The target is a DUF7673 domain-containing protein, with this sequence: MPEDQLKNTLDELFQYQTERPAIRKAGIDALVRLVPVALRDTGQSGVVARFLLGLYNGPAHPFDLTELRRLDVGLFDDFIAVLRLDNTPEQEVHTYLPNGDAIWQELRGNWA

The starting design is a 70-residue, three-helix minibinder: SRALEYVARKMRELMRIAEAAERSNYPALVRLLEDYMRKARENFDVNDPGVKLRLESSQAIIDYLERRFG

The predicted pose of the binder on its target:
């Protein structure tokens, strides 16, 4: 029924816009937590750094999905929150952070 | 932006539904679009480019249906 199809699409659009502020906040908060992890020298730092670089430039920094198995649950949840933010991106991932250009330049230097 | 492209794609889906509609669908489709526009104005920032696109495209679809069936 055309009415059902139209209503379903309108509801999807409405829900998407309703969810955006919360998705944006959770994703930015997750990015703030992930950056220090990526810049440290711990067992998970490389996984997080490759993830952040992949979001910035996927062709240059392919990400092995099996690396997700190595994350503590808190870091995994942060990855999911960032992926939700970036799934229909409003802006480039590094631009959500005040020093984003410098942060990603350091990540590229450490893990290029 | 890819967010605006997402909205634009969904509005094209809505227009295709309106283009395939029959006269018996007309009152309900207009009502659904008008209800959506009312809810969007009440709940969202109308200065957001994606919200503007939704409102402008919804009105264009209503105008199309009125030209076709009104």
């Amino acid at each position: 029924m055309p009415e059902d199809q139209l209503k379903n699409t309108l509801d999807e659009l409405f829900q998407y816009q309703t969810e955006r502020p919360a998705i944006r906040k959770a994703g930015i908060d997750a990015l703030v937590r992930l950056v220090p992890v990526a810049l440290r020298d711990t067992g998970q730092s490389g996984v997080v750094a490759r993830f952040l670089l992949g979001l910035y430039n996927g062709p240059a920094h392919p990400f092995d999905l099996t690396e997700l198995r190595r994350l503590d649950v808190g870091l995994f949840d942060d990855f999911i929150a960032v992926l939700r933010l970036d799934n229909t991106p409003e802006q480039e991932v590094h631009t959500y952070l005040p020093n984003g250009d410098a942060i990603w330049q350091e990540l590229r230097g450490n893990w290029a | 932006s890819r967010a605006l492209e997402y909205v634009a794609r969904k509005m094209r889906e809505l227009m295709r539904i309106a283009e395939a509609a029959e006269r018996s669908n007309y009152p309900a489709l207009v009502r659904l679009l008008e209800d959506y526009m009312r809810k969007a104005r009440e709940n969202f920032d109308v200065n957001d480019p994606g919200v503007k696109l939704r409102l402008e495209s919804s009105q264009a679809i209503i105008d199309y249906l009125e030209r076709r069936f009104g």

All structures here are predicted, and each outcome reflects a computed interface score, with nothing measured.

The binder lies along a target helix. Binder Leu14, Ile17, Leu29, Leu32, Leu33 and Tyr36 cover a hydrophobic stripe formed by target Leu6, Leu10, Leu13 and Phe14. Binder Asn25 hydrogen-bonds to target Glu3 at one end, and binder Phe44 sits against target Phe14, Gln17 and Thr18 at the other. Alongside, binder Tyr6 and Lys10 engage target Glu12, while binder Arg2 and Ala3 meet the target loop around Pro89.

## Variant 1

L14I with Y36K scores far below the starting design. Binder Leu14 and Tyr36 both cover the stripe, but the variant cannot be placed reliably. A charge facing target Leu10, Leu13 and Phe14 is a plausible cause, though the mutations are not tested separately.

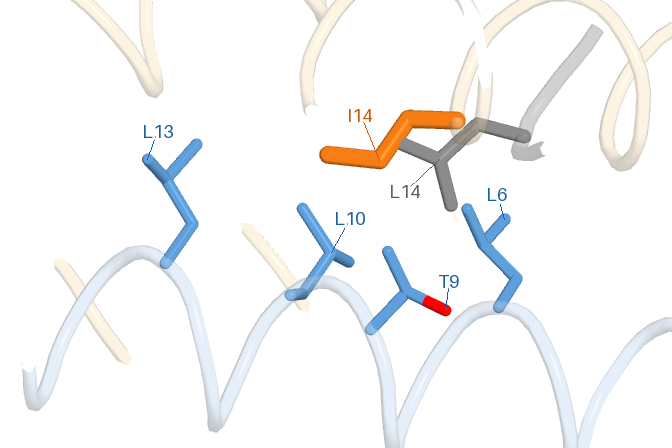
L14I near target Leu6, Thr9, Leu10 and Leu13, with the old side chain gray, the new one orange and target residues blue. These views use one predicted model apiece and draw its polar contacts as dashes; the text follows the consensus of the predictions, so the two can differ.

## Variant 2

I17F with Y36M underperforms the starting design in silico. Binder residue 17 loses target Pro2, residue 36 loses target Leu13, and binder Lys39, Val51 and Arg54 also give up packing. Both replacements are hydrophobic, so shape may be the problem.

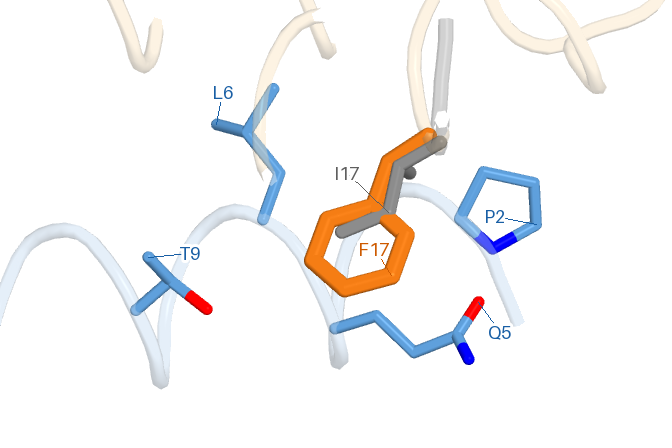
I17F beside target Pro2, Gln5, Leu6 and Thr9.

## Variant 3

K10Y, E13S and F44L come out far behind in the prediction. No dependable pose emerges. Tyrosine cannot reproduce binder Lys10's salt bridge to target Glu12, and leucine lacks the ring that meets target Phe14; either loss could matter.

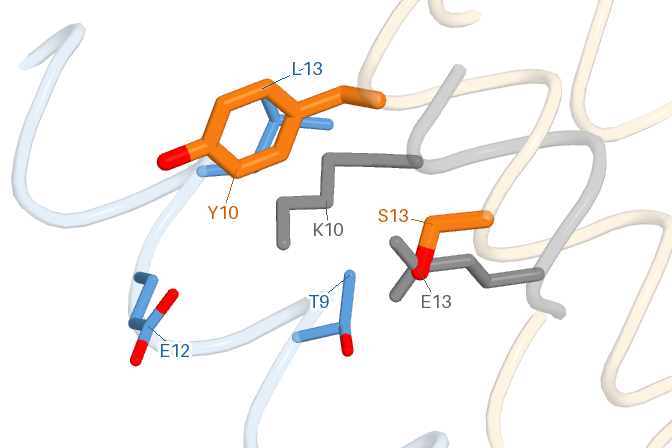
K10Y and E13S near target Thr9, Glu12 and Leu13.

## Variant 4

F44Q with D48T is inferior to the starting design by the score. Binder Gln44 keeps target Phe14 and Gln17 but loses Thr18, while binder residue 48 remains marginal. A polar amide probably covers this patch less well than a phenyl ring.

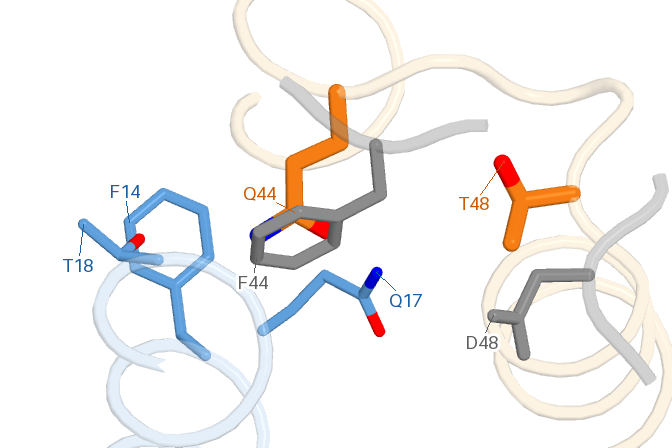
F44Q and D48T with target Phe14, Gln17 and Thr18.

## Variant 5

L32F with N43L is predicted to weaken binding. Both positions keep their partners, but hydrogen bonds from binder Tyr6 to target Glu12 and binder Asn25 to target Glu3 disappear. Binder Arg2 gains a salt bridge to target Glu92. The added bulk may shift how the binder sits.

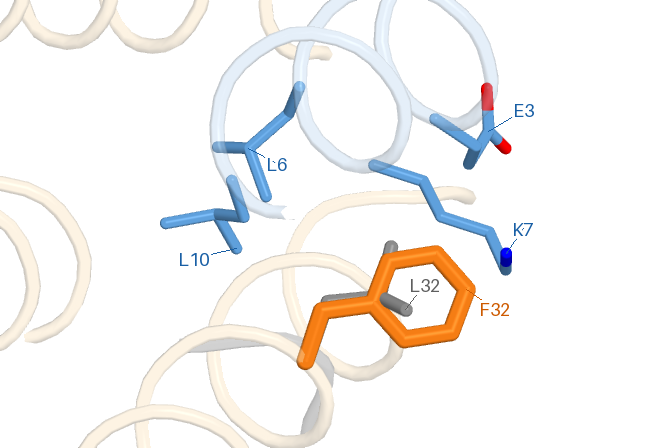
L32F among target Glu3, Leu6, Lys7 and Leu10.

## Variant 6

R2G, E13K and A40L together outperform the starting design in silico, and all three carry forward in the new incumbent. Binder Gly2 replaces arginine's packing against target Pro89 with a backbone hydrogen bond, and binder Leu40 rests on target Phe14, which alanine only grazes. Binder residue 13 stays peripheral, and binder Tyr36 loses target Leu13. Either new contact could contribute.

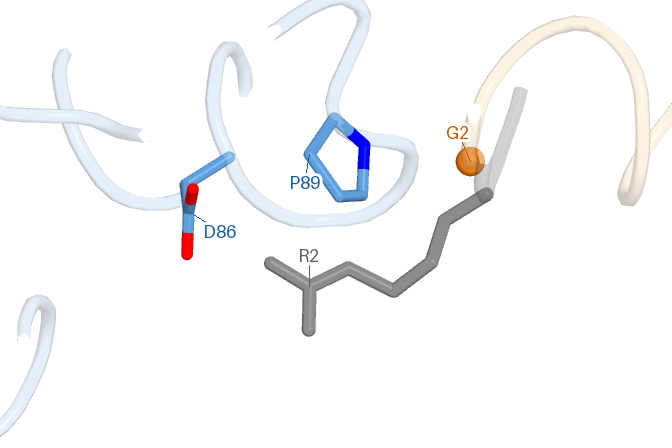
R2G near target Asp86 and Pro89.

## Variant 7

A3S with N43F scores below the incumbent. Binder Ser3 trades the backbone hydrogen bond with target Pro89 for a hydrogen bond to target Tyr16, possibly a poor exchange. Binder Phe43 meets target Phe14, as asparagine already does.

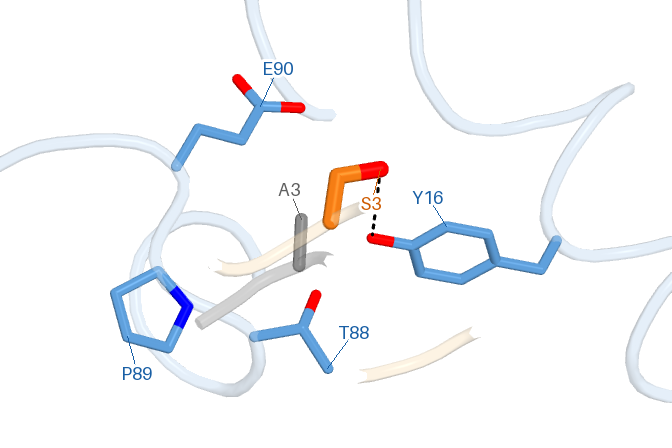
A3S with target Tyr16, Thr88, Pro89 and Glu90.

## Variant 8

G2R, A3V and K13R come out behind in the prediction. Restoring binder Arg2 removes that position's backbone bond to target Pro89, although binder Val3 keeps its own. Binder Arg13 gains a hydrogen bond to target Thr9, while binder Asn25 loses target Pro2 and Glu3. The losses seem to outweigh the gains.

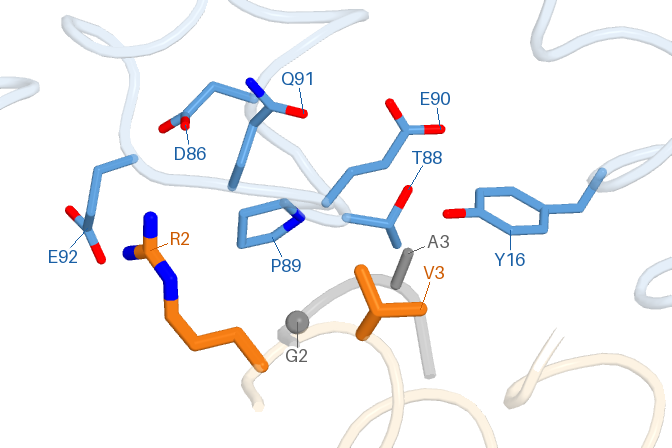
A3V and G2R near target Tyr16, Pro89 and Glu90.

## Variant 9

V7K with A28I is far inferior by the score. Binder Val7 lies against target Leu13, whereas lysine finds no stable partner, and binder Ile28 largely loses alanine's contact with target Glu3. Both backbone bonds to target Pro89 vanish, suggesting that the added charge or bulk displaces the binder.

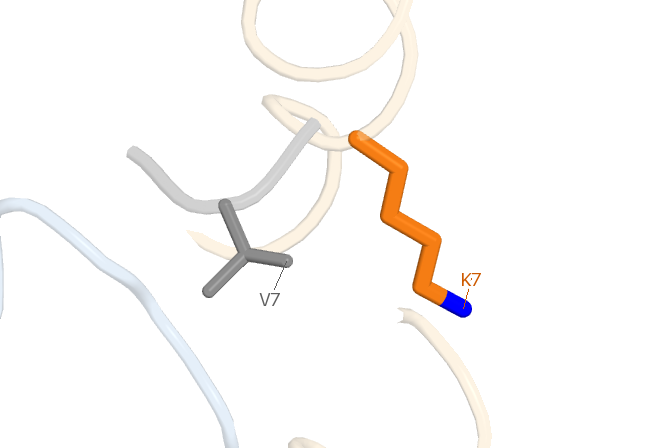
V7K, with the old binder laid onto the new pose and no target residue close enough to draw.

## Variant 10

A3K with M11F underperforms the incumbent in silico. Binder Phe11 meets target Leu13 more fully than methionine does, but binder residues 2 and 3 both lose their backbone bonds to target Pro89. Extra hydrophobic contact apparently does not compensate for a looser loop.

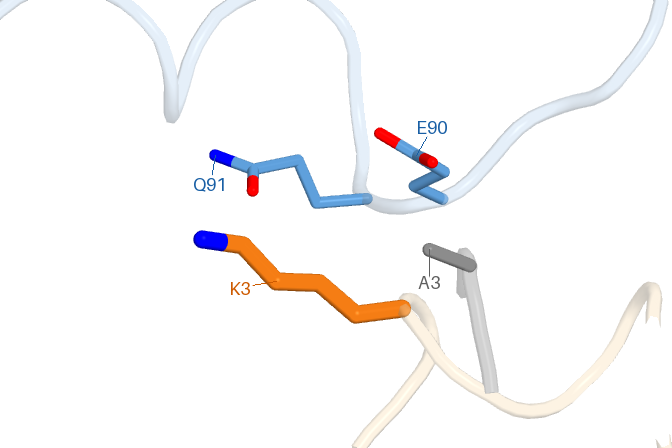
A3K near target Glu90 and Gln91, with the old binder laid onto the new pose.

## Variant 11

N25M with F44L scores far below the incumbent. Its placement is too uncertain to assign contacts. The mutations remove the binder amide that hydrogen-bonds to target Glu3 and the ring beside target Phe14. F44L also appears in variant 3, making it a suspect.

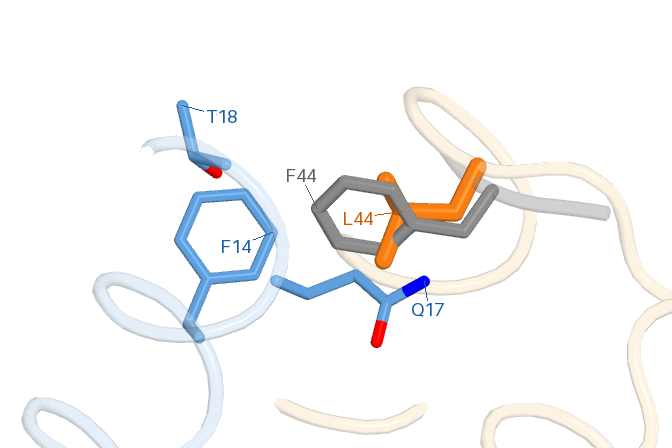
F44L beside target Phe14, Gln17 and Thr18.

## Variant 12

I17V with F44Q is predicted to weaken binding greatly. The shorter binder Val17 keeps target Pro2 but loses Gln5 and Leu6. Binder Gln44 gains a hydrogen bond to the backbone of target Phe14 but loses target Thr18. The distant bonds to target Pro89 also go, implying a wider shift.

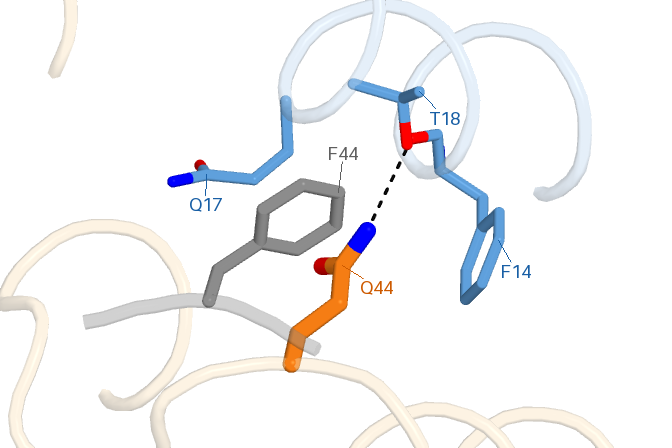
F44Q beside target Phe14, Gln17 and Thr18.

## Variant 13

G2A with F44H comes out far behind in the prediction. Binder Ala2 touches target Pro89 without glycine's backbone bond, binder His44 loses target Phe14, and binder Asn25 and Ala28 let go of target Glu3. Histidine, though aromatic, may be too small or polar here.

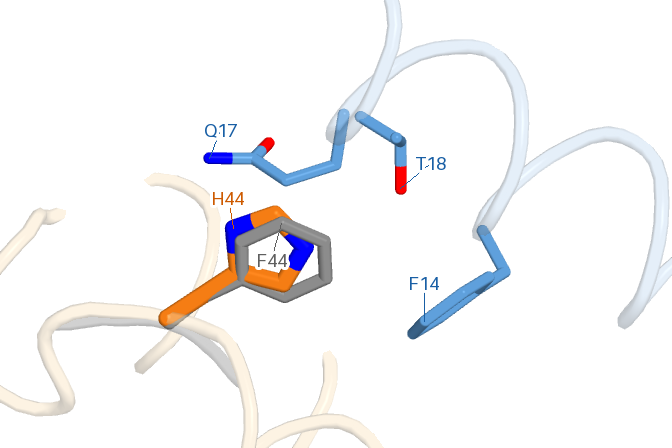
F44H beside target Phe14, Gln17 and Thr18.

## Variant 14

G2D, A28E and L33I underperform by a wide margin in silico. Without a trustworthy pose, explanations are tentative. Binder Glu28 could repel target Glu3, and the beta-branched binder Ile33 may fit target Leu6 and Leu10 less well than leucine.

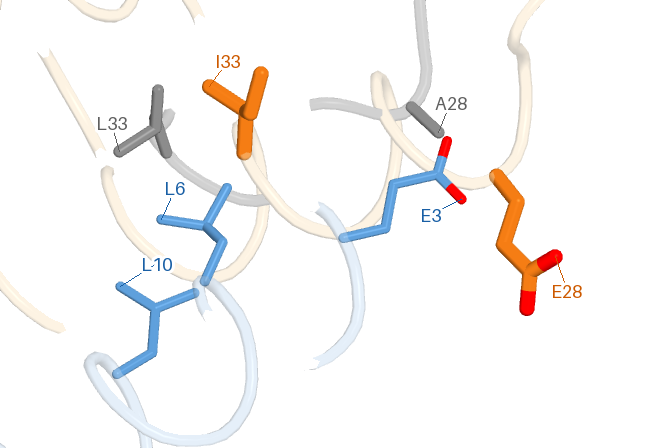
L33I and A28E near target Glu3, Leu6 and Leu10.

## Variant 15

A3G, Y6K and L29R score far below the incumbent. The binder's position is unresolved. The mutations remove the binder tyrosine that meets target Glu12, Tyr16 and Thr88, and put a charge where binder Leu29 covers target Leu6. Both changes are plausibly costly.

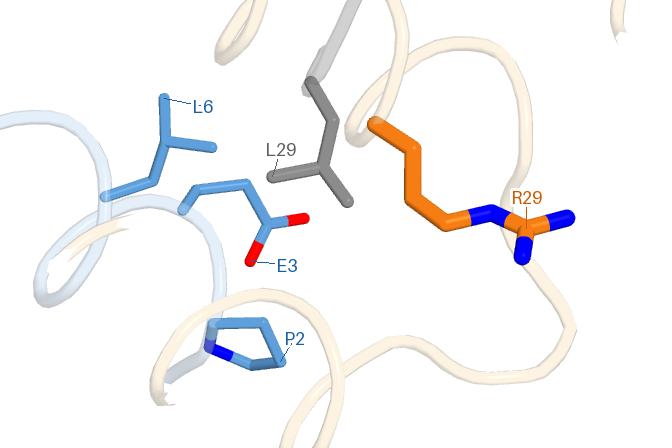
L29R near target Pro2, Glu3 and Leu6, with the variant laid onto the earlier design's pose.

## Variant 16

N25D with L40A scores about level with the incumbent and is not kept. Binder Asp25 retains target Pro2 but loses Glu3, and binder Ala40 only grazes target Phe14. Binder Tyr36 and Arg54 gain contact with target Leu13, so the lost interactions may be either dispensable or offset.

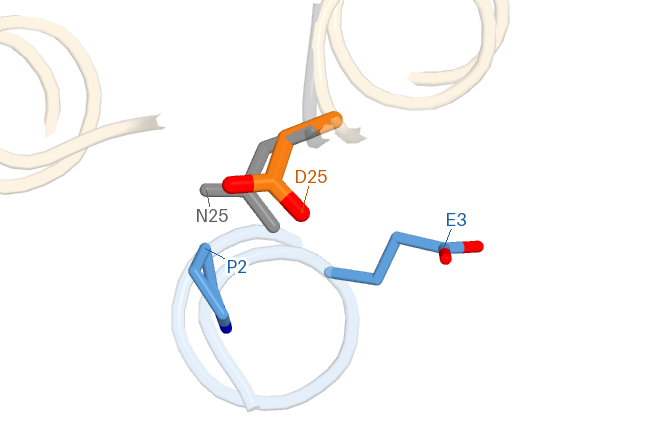
N25D beside target Pro2 and Glu3.

## Variant 17

A3I, K10M and K13A are together inferior by the score. Binder Ile3 reaches target Arg20 but loses the backbone bond to target Pro89. Binder Met10 keeps target Leu13 without the salt bridge to target Glu12, and binder Ala13 has no lasting contact. The missing polar links probably contribute.

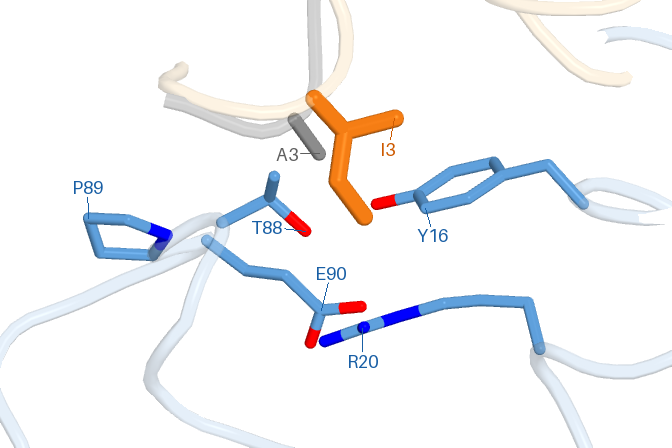
A3I with target Tyr16, Arg20, Pro89 and Glu90.

## Variant 18

S1Y, Y6V and K13H are predicted to weaken binding. Binder Val6 keeps target Thr88 but loses target Tyr16 and the hydrogen bond to Glu12, presumably for lack of reach and a hydroxyl. Binder Tyr1 gives up serine's contact with target Glu90, while binder His13 remains peripheral.

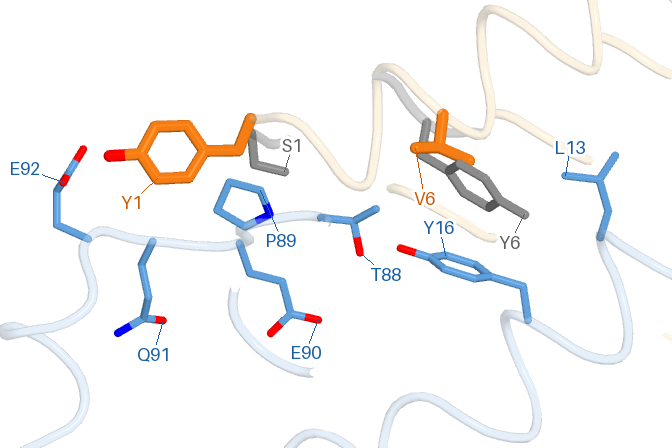
Y6V and S1Y near target Tyr16, Thr88, Pro89 and Glu90.

## Variant 19

L14A with G50L comes out ahead of the incumbent in the prediction, and both are kept. Binder Ala14 gives up most of leucine's contact with target Leu6, Thr9 and Leu10, while binder Leu50 reaches target Arg20 where glycine has no steady partner. Binder Tyr6 and Met11 now settle against target Leu13, and binder Leu29 against target Pro2, although binder Lys10 loses target Thr9. The smaller side chain may let its neighbours close in, the new leucine may extend the interface, or both.

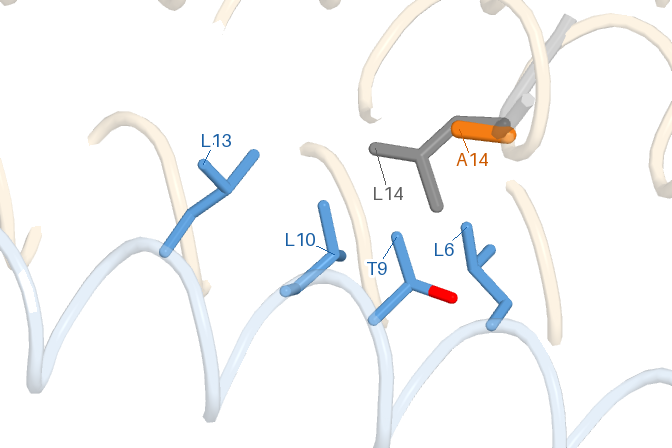
L14A near target Leu6, Thr9, Leu10 and Leu13.

## The resulting design

Variant 19 is the overall best, scoring far above the start with a confidently predicted interface. It carries R2G, E13K, L14A, A40L and G50L: SGALEYVARKMRKAMRIAEAAERSNYPALVRLLEDYMRKLRENFDVNDPLVKLRLESSQAIIDYLERRFG

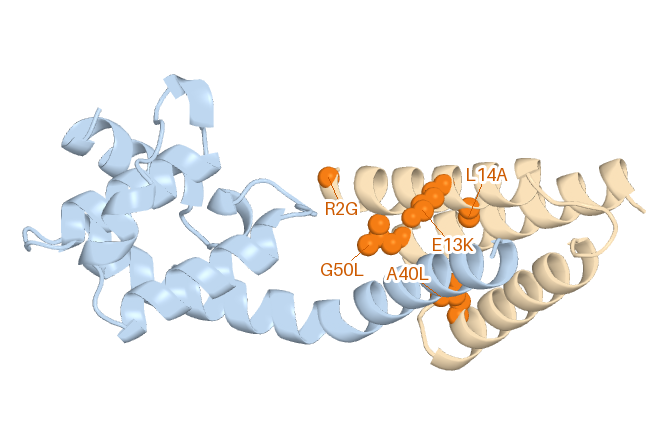
The whole final complex, with the target pale blue, the binder pale orange and side chains that differ from the start as orange spheres.

## What the target wants

The predictions favor nonpolar cover for target Leu6, Leu10, Leu13 and Phe14, supplied by binder Val7, Met11, Ile17, Leu29, Leu32, Leu33 and Tyr36. Phenylalanine is preferred at binder position 44, where every variant with leucine, glutamine or histidine scores lower. More bulk is not always better: binder Ala14 is favored when paired with Leu50 against target Arg20.

At the edges, the predictions favor small binder residues, Gly2 and Ala3, whose backbones bond to target Pro89, and binder Tyr6 and Lys10 as hydrogen-bond and charge partners for target Glu12. Because every variant combines mutations, these individual preferences are inferences. They argue against new charges facing the hydrophobic stripe, larger residues at binder positions 2, 3 and 28, and losing the ring at binder positions 6, 36 or 44.